# Design review: a minibinder against a DUF1870 family protein

The target is a DUF1870 family protein, with the sequence: MHHTVIEAYRRLLFLTVLEAAKTVACTSVRPDGVSERAWHRWESGEGAMPDEVAENLLALIRLRQREIDSIAAQIASGTEPILTAPKKGADVLEYKIKLSVFAEAMAMGCKTK

The starting minibinder has the sequence: MKTEEELFKEFKKAIEKYKDVLSPRETWEKFLKAVLFPKGEESAVELLEAVVEAIKKEGEKKIKERQ

Here is the predicted structure of the unmutated complex.
Amino acid sequence: MHHTVIEAYRRLLFLTVLEAAKTVACTSVRPDGVSERAWHRWESGEGAMPDEVAENLLALIRLRQREIDSIAAQIASGTEPILTAPKKGADVLEYKIKLSVFAEAMAMGCKTK
Amino acid sequence: MKTEEELFKEFKKAIEKYKDVLSPRETWEKFLKAVLFPKGEESAVELLEAVVEAIKKEGEKKIKERQ
């Protein structure tokens, strides 16, 4: 994965480097993730992102994109979905993805409450 | 420091304020550009601030172009 894509995908998920390093970078061999420095190196192109981390990142981007595509399809069909602002919970990754989806949906013209 | 809730209120207000000069597609493009092309933003709050500022800047530019 090209290093500029890594940064773009992290930002699209609304994650800080620290949050991504401690969630997305959790793997079977590194269950606690990586340091902020390790993640910064991947984004700068000074190191290759491990394949399992790249797979985790891509899976989250696809999950996010499915939510956006669902909202876009509702809008195109004439349904007027009303989205509720996500609530903070224990799972930071779930919350940030929902927050990112909510922000993009607003930008697309979706109504919110 | 503003909360995420406060920033979403500002975001909604900015969209509404400039709806007569910015289409939903133009607003969405400004959102994507601010999020995907980094200028040092590190948090969701900072990203949302950048989006709100991008919308305000483009909206005011469009208003001036009508004058």
């Amino acid at each position: 994965m090209h290093h500029t894509v890594i940064e773009a995908y992290r930002r699209l998920l609304f994650l800080t480097v620290l949050e991504a390093a401690k969630t997305v970078a959790c793997t079977s061999v590194r269950p606690d993730g990586v340091s902020e420095r390790a993640w910064h190196r991947w984004e700068s192109g000074e190191g290759a992102m491990p394949d399992e981390v790249a797979e985790n990142l891509l899976a989250l981007i696809r999950l996010r994109q499915r939510e956006i595509d669902s909202i876009a399809a509702q809008i195109a069909s004439g349904t007027e979905p009303i989205l509720t602002a996500p609530k903070k919970g224990a799972d930071v990754l779930e919350y940030k993805i929902k927050l990112s989806v909510f922000a993009e949906a607003m930008a697309m013209g979706c109504k919110t409450k | 420091m503003k909360t995420e809730e406060e920033l979403f209120k500002e975001f909604k207000k900015a969209i509404e304020k400039y709806k007569d000069v910015l289409s939903p597609r133009e607003t969405w493009e400004k959102f994507l550009k601010a999020v995907l092309f980094p200028k040092g933003e590190e948090s969701a709050v900072e990203l949302l601030e950048a989006v709100v500022e991008a919308i305000k800047k483009e909206g005011e530019k469009k208003i001036k172009e009508r004058q």

All structures and binding outcomes here come from computed models of the complex, and none has been measured.

## The binder's loop and the target's Arg11

In silico, the Glu41Ala candidate's affinity improves over that of the starting design. Glu41, in a binder loop, makes a salt bridge and a backbone hydrogen bond to the target's Arg11, whereas alanine only grazes that residue. Losing these contacts does not explain the gain, but it suggests that the salt bridge is dispensable here. This candidate becomes the incumbent, the design on which further replacements are made.

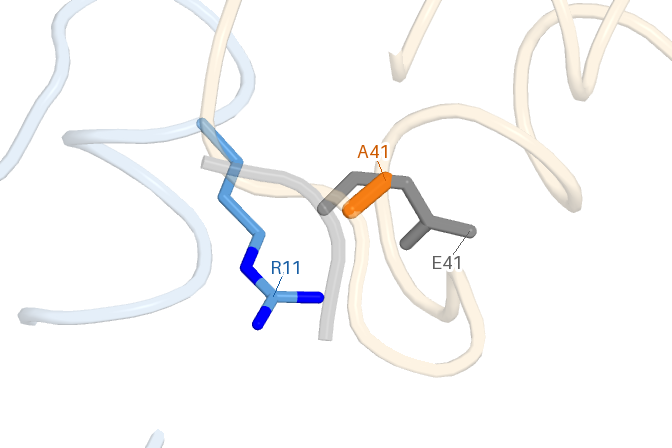
Glu41Ala beside the target's Arg11, with the old side chain in gray, the new one in orange and the target residue in blue. The close-ups each come from a single predicted structure, whose polar contacts are dashed; the text counts only contacts that most of the models share.

## Helices 1 and 2 along the target's Ala103, Met106 and Ala107

With Phe31Val, modelled binding drops sharply. Phe31, in the binder's helix 2, lies against the target's Phe14, Ala103, Glu104 and Ala107, and with valine the complex can no longer be predicted reliably. Target alanines leave room for a large side chain, and a short, branched valine probably cannot fill that space. Phe31 stays.

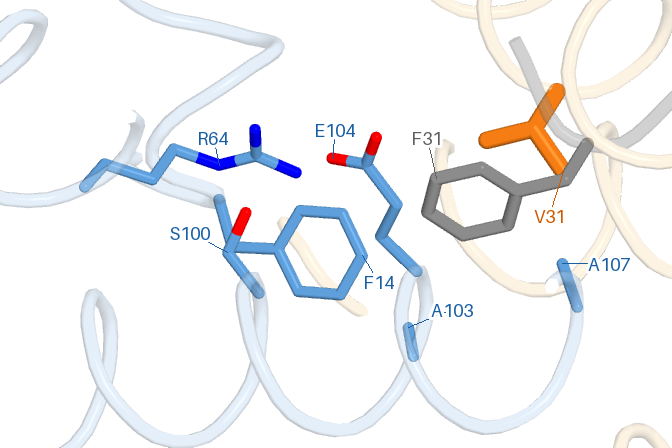
Phe31Val among the target's Phe14, Ala103, Glu104 and Ala107.

For Ile15Phe, in helix 1, the prediction is much weaker binding. Isoleucine rests on the target's Met106, while the phenylalanine candidate has no dependable placement on the target. Both residues are hydrophobic, so the ring's size or shape is the likelier problem, and the incumbent keeps Ile15.

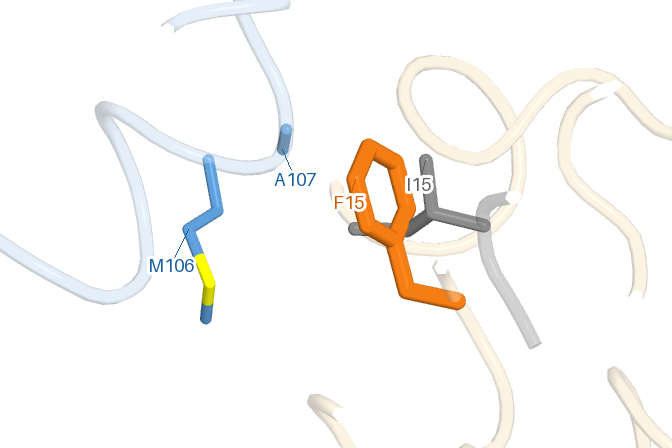
Ile15Phe next to the target's Met106 and Ala107.

In silico, Lys12Met should lower affinity substantially. Lys12, also in helix 1, leans on the target's Met106 and hydrogen-bonds to the backbone of its Thr112. Methionine offers a similar nonpolar stretch but no amino group to donate that bond. This may contribute, though the new complex is too uncertain to show it. Lysine is retained.

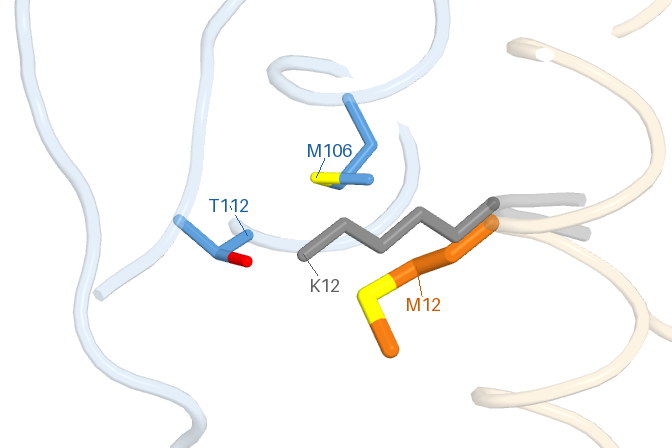
Lys12Met with the target's Met106 and Thr112.

## Polar contacts in the loop and at the start of helix 1

The Glu42Pro candidate's computed affinity falls far below the incumbent's. In the incumbent, loop residue Glu42 forms salt bridges with the target's Arg10 and Arg11; with proline, no convincing binding mode emerges. Proline removes the charge and restricts the backbone, and either change could be responsible. The replacement is set aside.

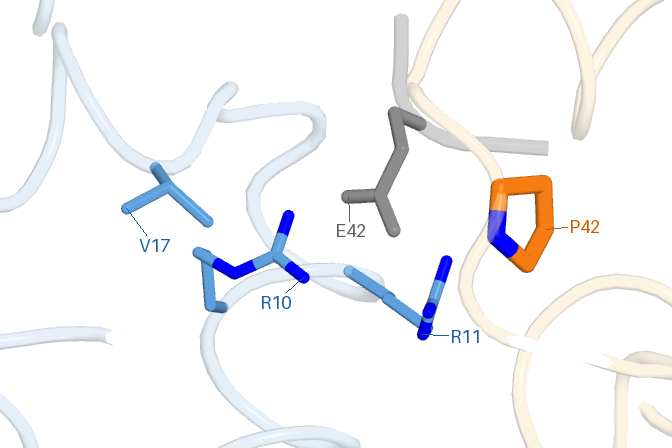
Glu42Pro near the target's Arg10, Arg11 and Val17.

With Glu4Asp, binding drops steeply, per the model. Both acids hydrogen-bond from the start of helix 1 to the target's Tyr95, so the contacts do not account for the loss. Glutamate's extra methylene may allow a better geometry, and Glu4 remains.

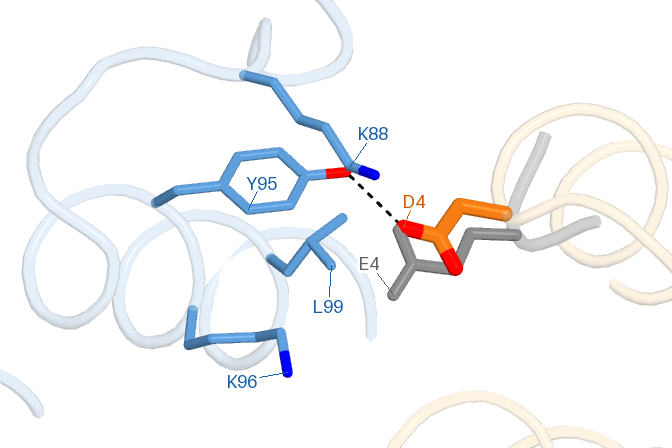
Glu4Asp with the target's Lys88, Tyr95, Lys96 and Leu99.

The predicted consequence of Ser43Asp is weaker binding. Serine and aspartate alike only brush the target's Thr16 from the binder's loop, leaving no clear cause at the interface. A second acid directly beside Glu42 might disturb the loop's shape. The incumbent keeps its serine.

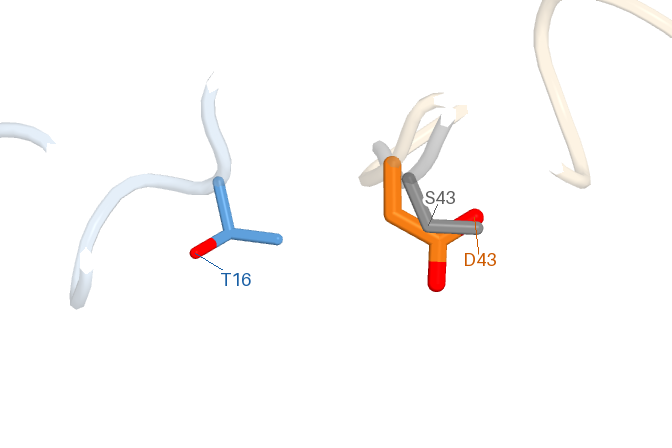
Ser43Asp beside the target's Thr16.

According to the model, Glu42Asp should raise affinity. Aspartate preserves the salt bridges to the target's Arg10 and Arg11 on a shorter side chain. It may fit this version of the complex better, although the unchanged partners give no direct explanation. The incumbent now carries Glu41Ala + Glu42Asp.

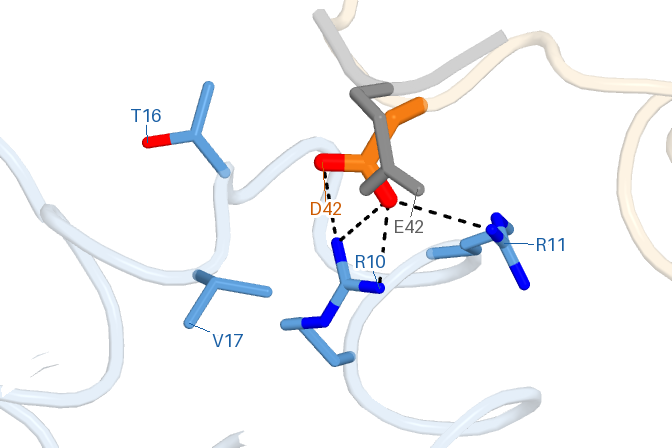
Glu42Asp with the target's Arg10, Arg11, Thr16 and Val17.

## Helices 2 and 3 and the loop between them

In silico, the Leu48Lys candidate's affinity declines markedly from the incumbent's. Leu48, in helix 3, sits against the target's Phe14, and the lysine candidate yields no trustworthy structure of the complex. The binder surrounds Phe14 with nonpolar side chains, so a charge there would probably be costly to shield from water. Leu48 is kept.

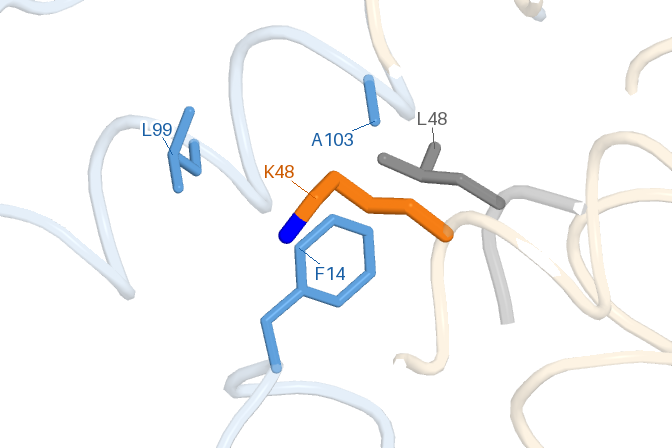
Leu48Lys with the target's Phe14, Leu99 and Ala103.

When Pro24His is tried, predicted binding falls a long way. Pro24, early in helix 2, makes only glancing contact with the target's Ala107, Met108 and Gly109, and histidine leaves the binder's position uncertain. Such light contact hardly explains the result; proline may help start the helix, or histidine may be too bulky. Proline stays.

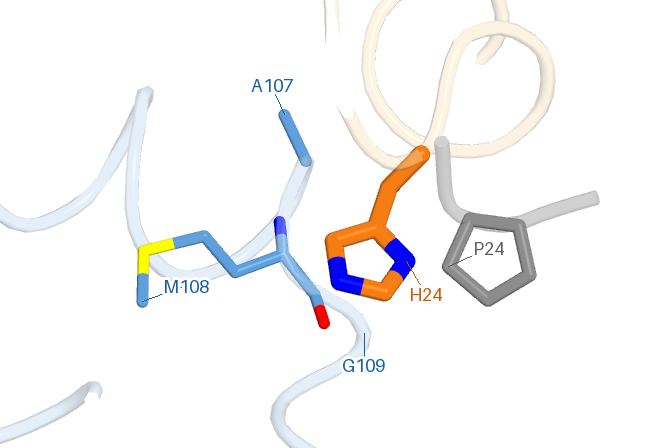
Pro24His near the target's Ala107, Met108 and Gly109.

For Leu36Lys, the computed result is much poorer binding. Lysine still reaches the target's Leu12 from helix 2, as leucine does, but a charged residue is presumably a worse partner for that nonpolar side chain. Elsewhere, the binder's Glu4 loses its packing against the target's Leu99. The incumbent is unchanged.

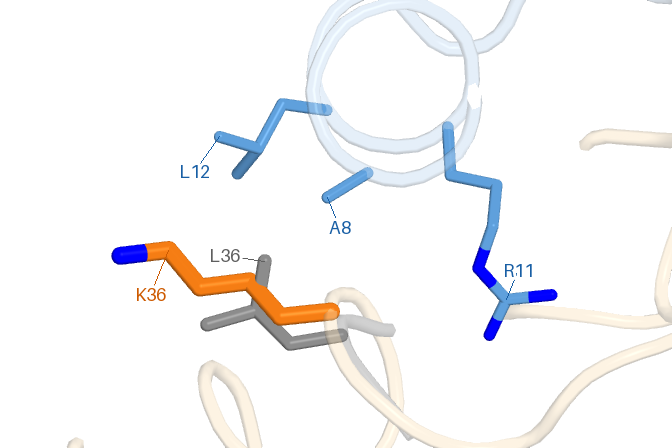
Leu36Lys with the target's Ala8, Arg11 and Leu12.

Asp42Tyr is expected to lower affinity greatly. The loop's salt bridges to the target's Arg10 and Arg11 give way to a faint touch on Arg10. Taken with the proline result, this suggests that position 42 needs a negative charge facing the arginines. Asp42 is retained.

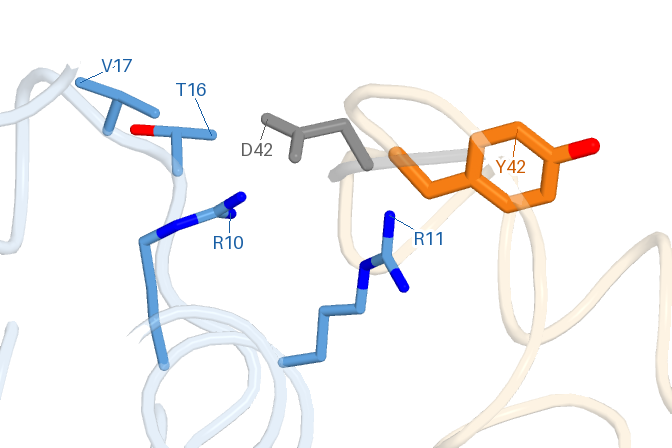
Asp42Tyr with the target's Arg10, Arg11, Thr16 and Val17.

## The hydrophobic face and its arginine edge

The Phe8Leu candidate's modelled affinity improves over the incumbent's. From helix 1, Phe8 contacts the target's Leu99, Phe102, Ala103 and Met106, and leucine keeps all but Met106. The hydrogen bond from the binder's Lys12 to the target's Thr112 is also missing in this model, so that bond alone is unlikely to explain the Lys12Met result. Leucine may settle more comfortably against the target helix than the rigid ring does, though no new contact accounts for the gain. The incumbent becomes Phe8Leu + Glu41Ala + Glu42Asp.

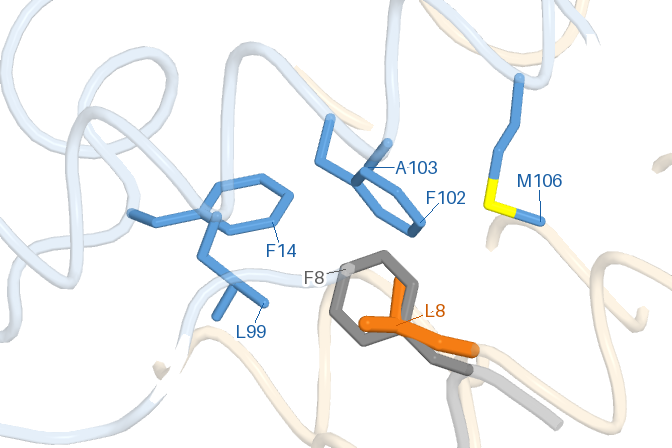
Phe8Leu among the target's Leu99, Phe102, Ala103 and Met106.

With Asp42Glu, binding holds about steady, per the model. The restored glutamate pairs with the target's Arg10 but not Arg11, while the binder's Leu36 gains a contact with the target's Ala8. Aspartate's earlier advantage does not recur now that Leu8 is present, which suggests that charge matters more consistently than length here. The incumbent keeps Asp42.

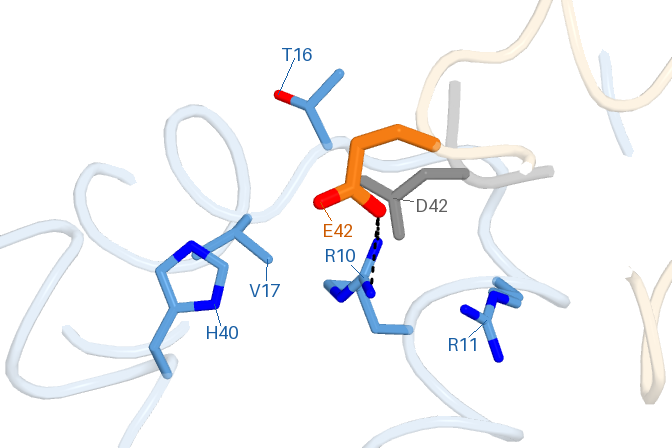
Asp42Glu with the target's Arg10, Arg11, Thr16, Val17 and His40.

The prediction for Val35Trp is that binding worsens considerably. Val35, in helix 2, nestles against the target's Leu12 and Phe14. Tryptophan keeps both and also reaches Arg11, but the binder's Phe31 loses contact with Phe14. The large indole seems to add contact at the expense of a more valuable neighbor, and Val35 stays.

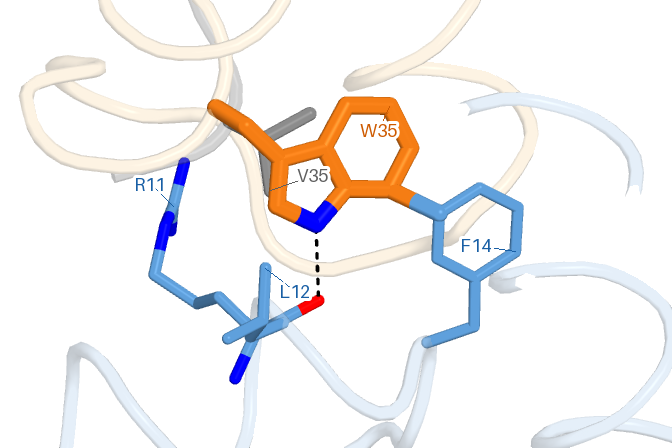
Val35Trp with the target's Arg11, Leu12 and Phe14.

In silico, Phe11Leu should leave affinity roughly unchanged. Phe11, in helix 1, covers the target's Ala103, Met106 and Ala107, and leucine gives up Ala107. Other binder residues adjust: Leu8 takes up contact with the target's Met106 as Lys12 loses it, Leu36 reaches Ala8, and Trp28 stops packing against Ala107. Asp42 trades its salt bridge with the target's Arg11 for contact with Thr16. These shifts may cancel out, and Phe11 is kept.

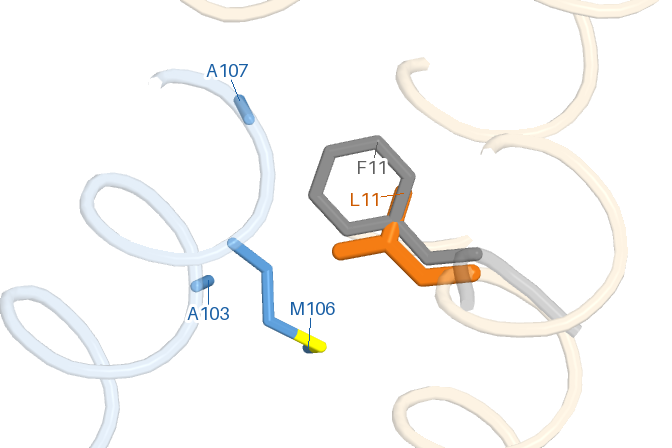
Phe11Leu against the target's Ala103, Met106 and Ala107.

## The whole interface

The best design of the series is Phe8Leu + Glu41Ala + Glu42Asp. It is predicted to bind far better than the starting design, and its interface is modelled with confidence.

Its sequence is: MKTEEELLKEFKKAIEKYKDVLSPRETWEKFLKAVLFPKGADSAVELLEAVVEAIKKEGEKKIKERQ

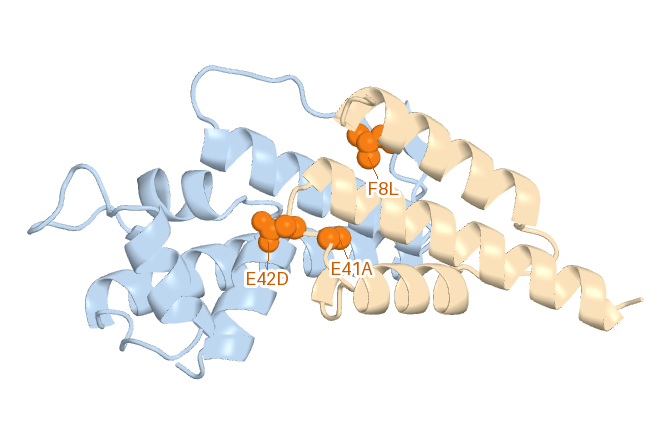
The final complex, with the target in pale blue, the binder in pale orange and the side chains that differ from the start as orange spheres.

The predictions favor a binder that covers the target's Leu12, Phe14 and helical face from Leu99 to Ala107 with nonpolar side chains of well-matched size. Binder position 31 prefers phenylalanine to valine, position 8 prefers leucine to phenylalanine, and position 11 accepts either phenylalanine or leucine. Positions 15 and 35 suit the compact isoleucine and valine, and positions 36 and 48 suit leucine. The binder's Trp28 also contacts the target's Glu104, Ala107 and Met108, but no candidate tests its importance.

Around that surface, the models favor an acid at binder position 42, facing the target's Arg10 and Arg11, with alanine at 41 and serine at 43. They also favor keeping Pro24, Glu4 and Lys12. In the final model, Glu4 meets the target's Tyr95, Lys96 and Leu99, while Lys12 lies on Met106 and shows the Thr112 hydrogen bond, which comes and goes between predictions.

The changes to avoid, by these predictions, are bulky rings at 15 and 35, valine at 31, lysine at 36 or 48, aspartate at 4 or 43, and loss of the negative charge at 42.